The target was the endoribonuclease YbeY from Erysipelotrichaceae, a member of a bacterial enzyme family involved in ribosomal RNA maturation. The site spanned a β-sheet, its adjoining loops and a flanking helix, and it mixed hydrophobic side chains with several aspartates. The binder was a nanobody of 122 residues.

Target sequence: MALIINNDVNFDYDFKELFNEVIKITMLKLKLEQDYDLSVSFIDDKQIRVINRDYRHIDKSTDVISFAMLDSQDFVVQDNSDLDLGDIFISVETANKQAKALNQSVNREILFLFIHGLLHLLGYDHQKEEAEKVMIQLQEEILNEVIKKDYFEI

Starting nanobody: QVQLVESGGGSVQPGESLRLSCQASGRDFSKYIMAWYRQAPGKQRELVARIHRKGIPVYGDSAWGRFTISRDNTRNTVYLQMTSLNVEDTAVYYCNGKVLPGGGRSGVAEYWGRGTQVTVSS

A model of the two together, with the target as the first chain:
């Protein structure tokens, strides 16, 4: 498992170990045996709005966007034993706003958004009510397992 | 082994444009997250622009609205089109590439070019 983190909106908390633990817990819950690679980028509202507009055709800001790599690269698949899941973009500005509204730390909100984006890369969605319930429950289970590990200070 | 070679730097007057190029050697360029960084005298290196594997760009504050990053995977090249240049854009511009190694190996490989000077003065 390899994780690229791009911190374009600098902040003090290092999410590398936290996100690696989330990935580990998620793989165990889903019984996934393959090694997976992904990237995460922390950006602001204006940048995520442009990405949403230009690549998803929705001209508004949002909290997290995920882009799966396999859909765009499947014509030449090399068996490298690592499956590149793709890229996650998180708006730190929106995470801050949502954390304040929920009376939660921004780091806990970023954790939630990362779990949400990760499950999208793994093929979960919430287009249908049944799929939405499964995804929400899984998100809550993963979040709760990570939060109770006091050494992350979430 | 990847080598990154920048070109297109030079001296210009305020308001003018420049196009930087970065040629990447090696295989699997389409798997790289490519970026331009810059460092002005006495300042820390800062992100100018990054382009992800699906061509999705991210811009630093200094580049917003004025610069455009693009990539050509058939030529293993990333570009930075700079417009409306001002004196504060004077810096050494560095090409950067990050890639996941593949083949069950862990870690992120990161590569830097030697840089190209951009000077904006009247």
């Amino acid at each position: 498992m390899a994780l690229i983190i791009n911190n374009d909106v600098n902040f003090d908390y290092d999410f590398k170990e936290l996100f690696n633990e989330v990935i580990k817990i998620t793989m165990l819950k889903l019984k996934l045996e393959q090694d997976y690679d992904l990237s995460v980028s922390f950006i602001d509202d204006k940048q995520i709005r442009v990405i949403n507009r230009d690549y998803r055709h929705i001209d508004k800001s949002t909290d997290v966007i995920s882009f799966a790599m396999l859909d765009s690269q499947d014509f030449v698949v090399q068996d490298n034993s690592d499956l590149d899941l793709g890229d996650i973009f998180i708006s730190v500005e929106t995470a801050n706003k949502q954390a304040k509204a929920l009376n939660q730390s921004v780091n806990r909100e970023i954790l939630f958004l990362f779990i949400h984006g990760l499950l999208h890369l793994l093929g979960y969605d919430h287009q249908k009510e049944e799929a939405e319930k499964v995804m929400i429950q899984l998100q809550e289970e993963i979040l709760n397992e990570v939060i109770k590990k006091d050494y992350f200070e979430i | 082994q990847v080598q990154l070679v920048e070109s297109g730097g030079g001296s210009v007057q305020p308001g003018e444009s420049l196009r930087l190029s970065c040629q990447a050697s090696g295989r699997d360029f389409s798997k790289y997250i490519m970026a331009w960084y810059r460092q002005a005298p006495g300042k820390q290196r800062e992100l100018v622009a990054r382009i992800h594997r699906k061509g999705i760009p991210v811009y630093g504050d200094s580049a917003w609205g004025r610069f455009t990053i693009s990539r050509d995977n058939t030529r293993n090249t990333v570009y930075l089109q700079m417009t409306s240049l001002n004196v504060e854009d004077t810096a050494v511009y560095y090409c950067n590439g990050k890639v996941l190694p593949g083949g069950g190996r862990s870690g992120v490989a990161e590569y830097w070019g030697r840089g190209t000077q951009v000077t904006v003065s009247s």

All structures and binding effects described here were computed, and none was measured. Residues are numbered sequentially along each chain, without an antibody numbering scheme. Each variant was compared with the parent sequence, the best design at that point, and its swaps were carried forward only where stated.

## Positions 33 and 59

The first variant changed isoleucine 33 to arginine in CDR1 and tyrosine 59 to phenylalanine in CDR2. Ile33 had grazed target Ile4, Ser39 and Asp87, while the Tyr59 backbone hydrogen-bonded to target Gln47. In brief, the pair was predicted to hurt binding severely. No reliable pose emerged. Arginine may have fitted poorly against the sheet, but neither swap was tested alone.

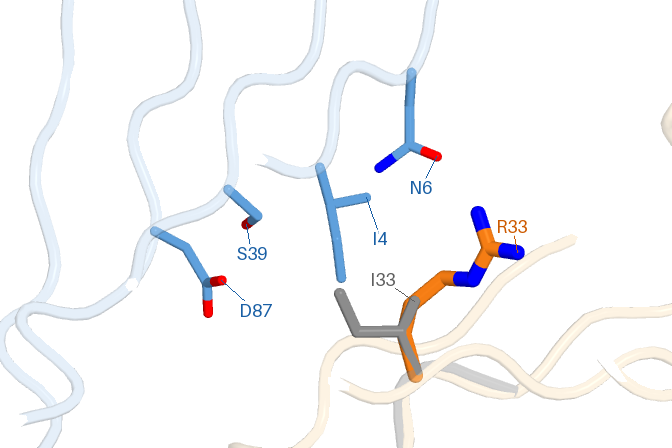
Isoleucine 33 to arginine, overlaid on the parent pose, with the old side chain in gray, the new in orange, and target Ile4, Asn6, Ser39 and Asp87 in blue. Dashes in these pictures mark polar contacts in a single prediction; the text follows the consensus of the predictions, so the two can differ.

## Position 100

The swap of leucine 100 to phenylalanine altered a CDR3 residue that rested on target Ala2, Ile4 and Asp37. Put simply, the nanobody was predicted to hold the target more tightly. Phe100 kept those contacts and added target Leu38 and Asp84, suggesting that the broader ring covered more of the sheet. This variant became the parent sequence.

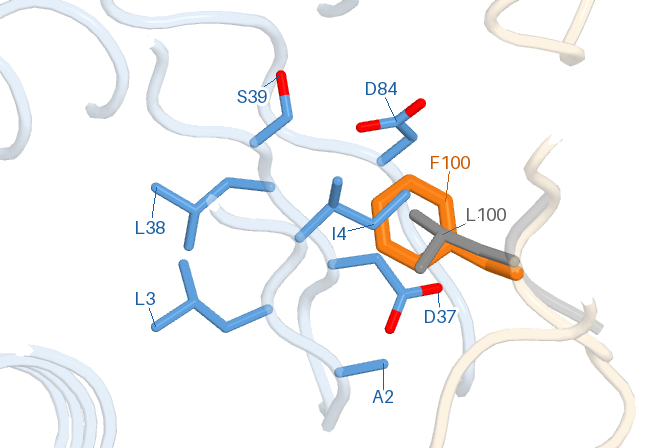
Leucine 100 to phenylalanine, beside target Ala2, Ile4, Asp37, Leu38 and Asp84.

## Positions 53 and 58

This variant changed arginine 53 to aspartate and valine 58 to glycine. Arg53 had formed salt bridges with target Asp84 and Asp87, hydrogen-bonded to the Gly86 backbone and touched Met69. Val58 had lain against target Ile43 and Phe89. According to the model, the pair likely diminished binding greatly. The nanobody could not be placed with confidence, plausibly because a negative charge now faced two aspartates and glycine offered no hydrophobic side chain.

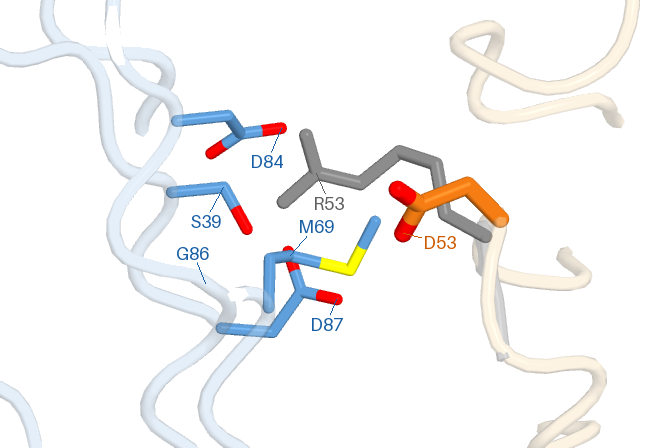
Arginine 53 to aspartate, overlaid on the parent pose near target Met69, Asp84, Gly86 and Asp87.

## Position 105

The swap of arginine 105 to isoleucine replaced a CDR3 residue that only brushed target Asp82. In the prediction, it seemed to hurt binding badly. No dependable pose was found, and so slight an original contact did not explain the loss.

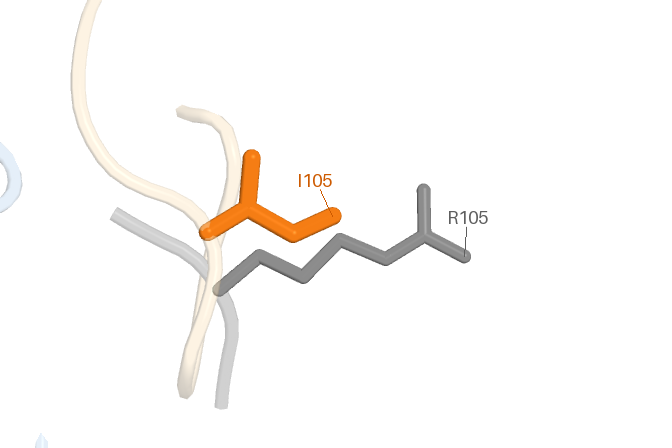
Arginine 105 to isoleucine, with no target residue close enough to be drawn.

## Positions 52 and 98

Histidine 52 to phenylalanine was paired with lysine 98 to glutamine. His52 had contacted target Asp87 and Phe89, while Lys98 lay against target Ile4 and hydrogen-bonded to Asn6. In simple terms, this binder was expected to stick more tightly.

Both new residues kept those contacts, and Phe52 also reached target Ser41. Elsewhere, binder Leu47 met target Asp8, binder Arg50 moved its hydrogen bond from target Ser41 to Asn6, and binder Arg53 traded packing against target Met69 for Gly86. The less polar ring at 52 may have suited target Phe89, although the two swaps could not be credited separately. Both joined Phe100 in the parent sequence.

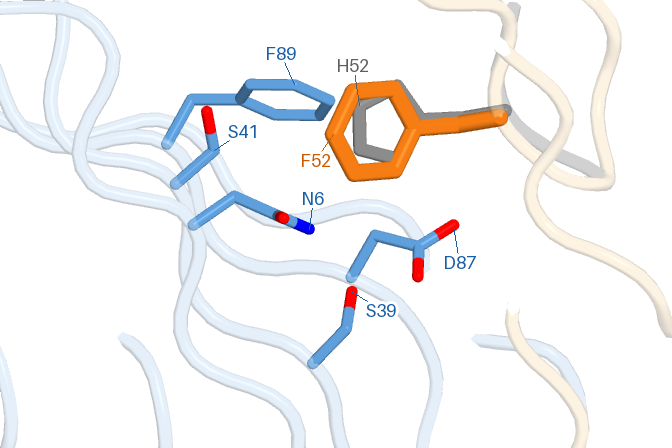
Histidine 52 to phenylalanine, beside target Ser41, Asp87 and Phe89.

## Position 59

The swap of tyrosine 59 to threonine affected a residue whose backbone hydrogen-bonded to target Gln47. The model indicated that it likely had little effect on binding. The bond persisted, presumably because it did not need the aromatic side chain, and the parent sequence kept tyrosine.

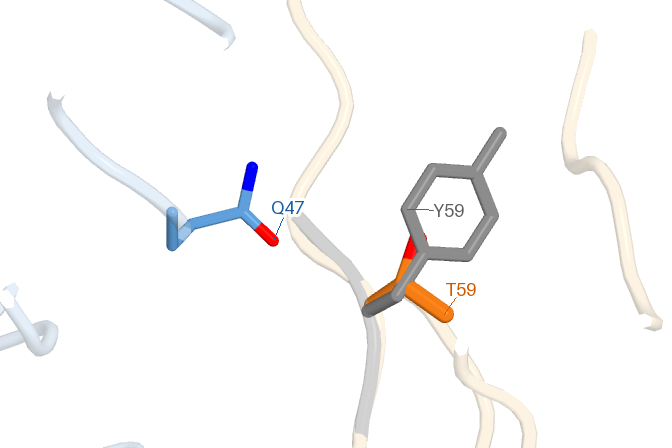
Tyrosine 59 to threonine, beside target Gln47.

## Positions 56 and 58, with glutamine

This variant changed isoleucine 56 to methionine and valine 58 to glutamine. Ile56 had nestled among target Ile51, Tyr55, Phe67 and Phe89, and Val58 against target Asp8, Ile43, Gln47 and Phe89. In short, predicted binding suffered heavily. No trustworthy pose resulted. This largely hydrophobic patch may have preferred compact, branched side chains to longer or more polar ones.

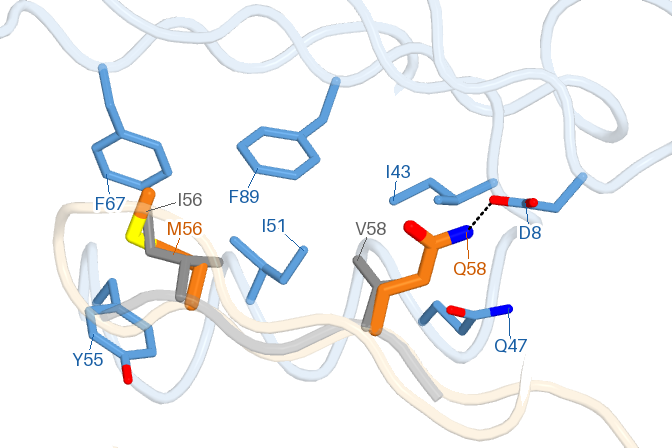
Isoleucine 56 to methionine and valine 58 to glutamine, with target Ile43, Ile51, Tyr55, Phe67 and Phe89.

## Positions 106 and 108

Serine 106 to glycine accompanied valine 108 to leucine. Ser106 had skimmed target Met1, and Val108 had leaned on target Ile4. Put plainly, the variant was predicted to hold less tightly. Both contacts survived, but binder Gly104 lost its backbone hydrogen bond to target Asp82, and binder Arg53 its packing against target Gly86. Added flexibility or bulk may have shifted CDR3.

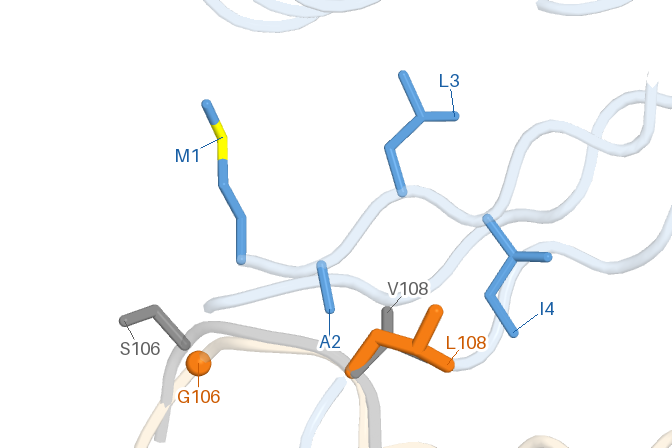
Valine 108 to leucine and serine 106 to glycine, near target Met1, Ala2, Leu3 and Ile4.

## Positions 58 and 59

Here the swaps were valine 58 to tyrosine and tyrosine 59 to arginine. Val58 had touched target Asp8, Ile43, Gln47 and Phe89, and the Tyr59 backbone had bonded to target Gln47. By the model's account, binding likely fell sharply. The backbone bond remained, but position 58 lost target Phe89. Binder Phe52 also lost target Ser41, while binder Arg53 regained target Met69. Since position 59 had tolerated threonine, bulk at 58 seemed the likelier cause, though the new arginine could have contributed.

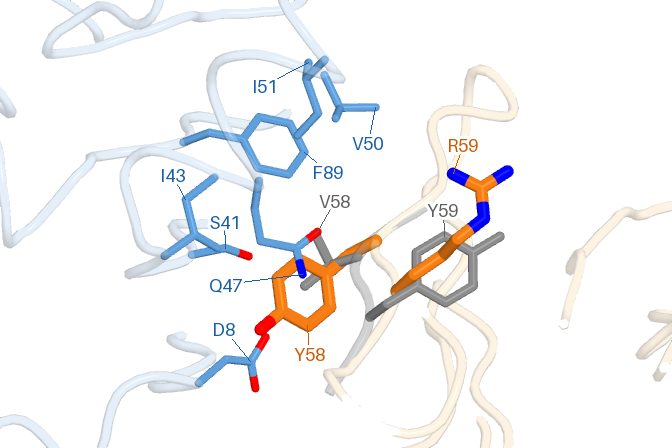
Valine 58 to tyrosine and tyrosine 59 to arginine, with target Asp8, Ile43, Gln47 and Phe89.

## Position 57

The swap of proline 57 to glutamate replaced a ring that lay against target Tyr55. As computed, it seemed neutral for binding. Glu57 only grazed target Gln47 and Ile51, and binder Phe52 and Arg53 lost their packing against target Ser41 and Gly86, respectively. These contacts, like the proline's, were apparently dispensable.

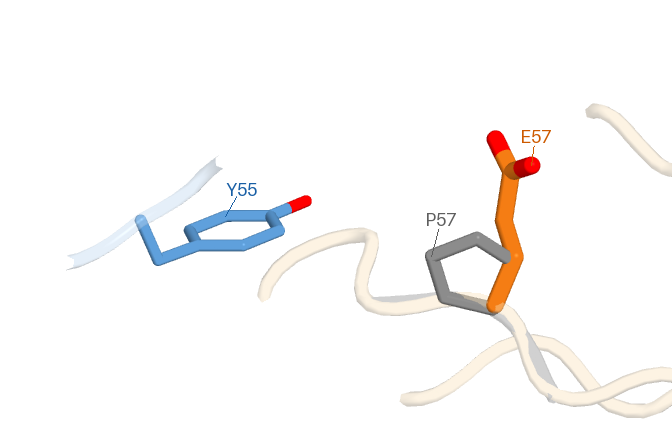
Proline 57 to glutamate, beside target Tyr55.

## Position 56

The swap of isoleucine 56 to tryptophan altered the residue seated among target Ile51, Tyr55, Phe67 and Phe89. Put simply, the binder was predicted to stick far less tightly. Trp56 kept target Tyr55 and Phe67 and reached Asp54, but lost Ile51 and Phe89. Binder Gly55 lost its backbone hydrogen bond to target Tyr55, and binder Phe52 and Arg53 also shed contacts. The indole was probably too large for the pocket and displaced the loop.

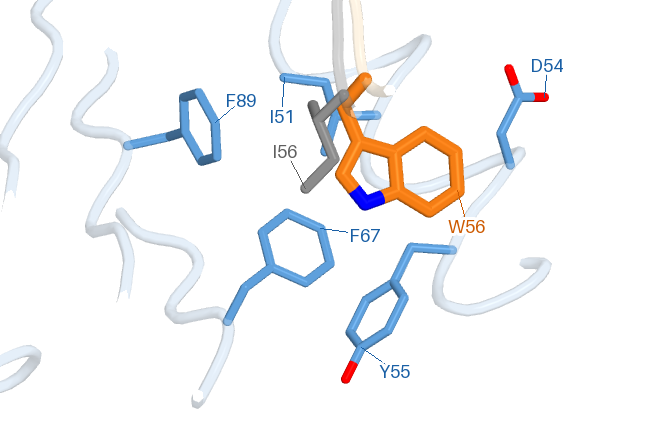
Isoleucine 56 to tryptophan, among target Ile51, Asp54, Tyr55, Phe67 and Phe89.

## Positions 53 and 107

This variant changed arginine 53 to tyrosine and glycine 107 to arginine. Arg53 had paired with target Asp84 and Asp87 and bonded to the Gly86 backbone, whereas Gly107 lightly touched target Met1 and Ala2. The model suggested that binding was likely much diminished. It gave no convincing pose. Loss of the salt bridges would account for both variants at position 53, although each carried a second swap.

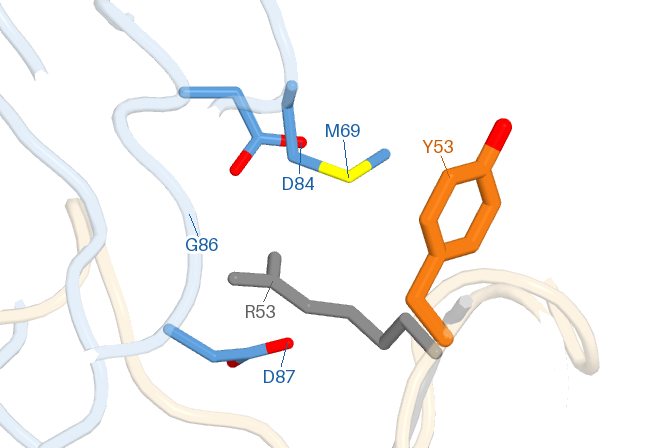
Arginine 53 to tyrosine, overlaid on the parent pose near target Met69, Asp84, Gly86 and Asp87.

## Positions 103 and 107, with histidine

Glycine 103 to histidine was combined with glycine 107 to asparagine. Gly103 had made marginal contact with target Asp82, and Gly107 with target Met1 and Ala2. Overall, the pair seemed neutral for predicted binding. Neither new residue engaged the target consistently. Binder Pro101 gained target Ala2 while binder Gly104 lost its bond to target Asp82, changes that perhaps offset each other.

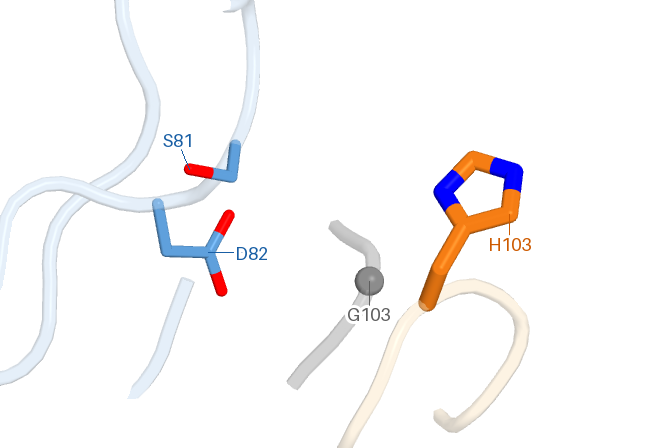
Glycine 103 to histidine, near target Ser81 and Asp82.

## Positions 103 and 107, with two asparagines

The same lightly engaged residues were changed again, glycine 103 to asparagine and glycine 107 to asparagine. In plain terms, the binder was expected to stick much as before. Asn103 brushed target Asn80, Ser81 and Asp82, and Asn107 found no lasting partner. Binder Pro101 again met target Ala2, while binder Arg53 and Val58 lost packing against target Gly86 and Asp8, respectively. Both edited positions probably lay at the rim, with room to spare.

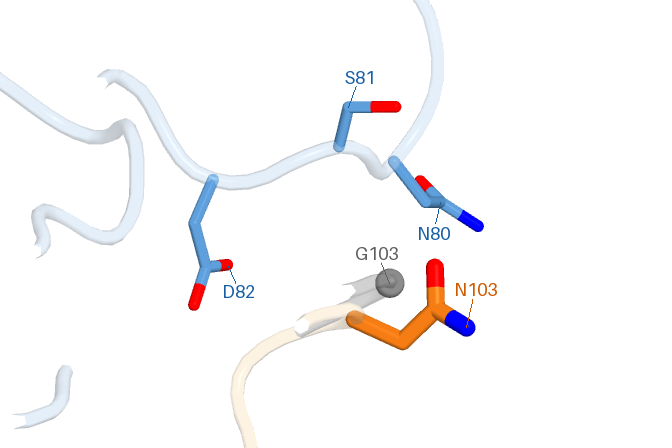
Glycine 103 to asparagine, near target Asn80, Ser81 and Asp82.

## Positions 50 and 106

This variant changed arginine 50 to lysine and serine 106 to alanine. Arg50 had contacted and hydrogen-bonded to target Asn6 and formed a salt bridge with Asp8, while Ser106 grazed target Met1. According to the model, the pair likely weakened binding. Lys50 preserved the arginine's interactions, but Ala106 made no stable contact, and binder Phe52, Arg53 and Val58 each lost some packing. Similar losses had been tolerated in other variants, so the contacts left this result unexplained.

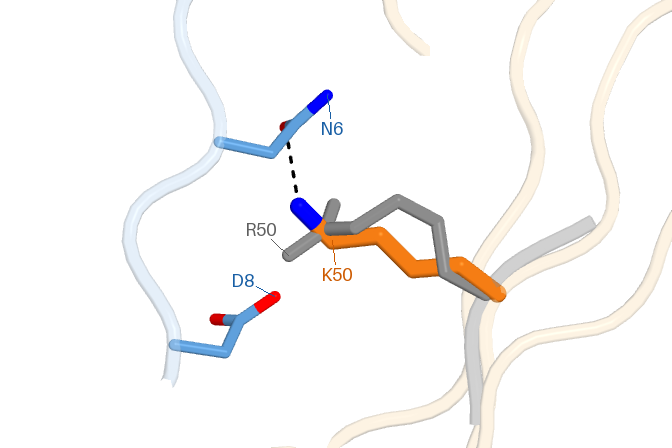
Arginine 50 to lysine, beside target Asn6 and Asp8.

## Positions 56 and 58, with asparagine

Isoleucine 56 to methionine was paired with valine 58 to asparagine. The original residues had together covered target Asp8, Ile43, Gln47, Ile51, Tyr55, Phe67 and Phe89. In brief, the swaps appeared to hurt modelled binding severely. Met56 lost target Ile51 but made a backbone hydrogen bond to Tyr55, and binder Arg53 regained target Met69. Asn58 exchanged its packing for hydrogen bonds to target Asp8 and Gln47. The new polar bonds probably could not repay the lost hydrophobic burial.

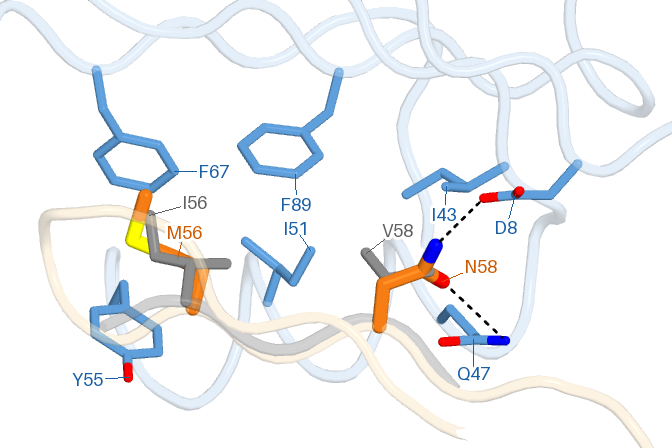
Isoleucine 56 to methionine and valine 58 to asparagine, with target Asp8, Ile43, Gln47, Ile51, Tyr55 and Phe89.

## The resulting design and the target's preferences

The best design carried histidine 52 to phenylalanine, lysine 98 to glutamine and leucine 100 to phenylalanine. It was predicted to bind far better than the starting nanobody, with a confidently modelled interface.

Final sequence: QVQLVESGGGSVQPGESLRLSCQASGRDFSKYIMAWYRQAPGKQRELVARIFRKGIPVYGDSAWGRFTISRDNTRNTVYLQMTSLNVEDTAVYYCNGQVFPGGGRSGVAEYWGRGTQVTVSS

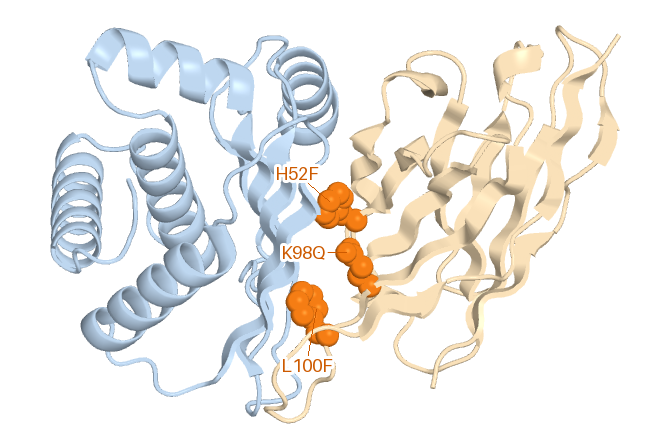
The final complex, with the target in pale blue, the binder in pale orange and the side chains that differ from the start as orange spheres.

The predictions favored a CDR2 with compact, branched hydrophobic residues at 56 and 58, facing the patch around target Ile43, Ile51 and Phe89. They also favored keeping the arginines at 53, opposite target Asp84 and Asp87, and at 50, opposite target Asp8, although the evidence for 50, 53 and 58 came only from paired swaps. Phenylalanine was preferred at 100, over the strands bearing target Ile4 and Asp37, and binder Phe52 and Gln98 were favored as a pair.

Binder positions 57, 59, 103 and 107 tolerated some polar replacements without predicted gain. The predictions argued against tryptophan at 56, against variants with glycine, polar or bulky residues at 58, and against the combination of glycine at 106 with leucine at 108. They also favored retaining binder Arg105, despite its sparse contact with the target.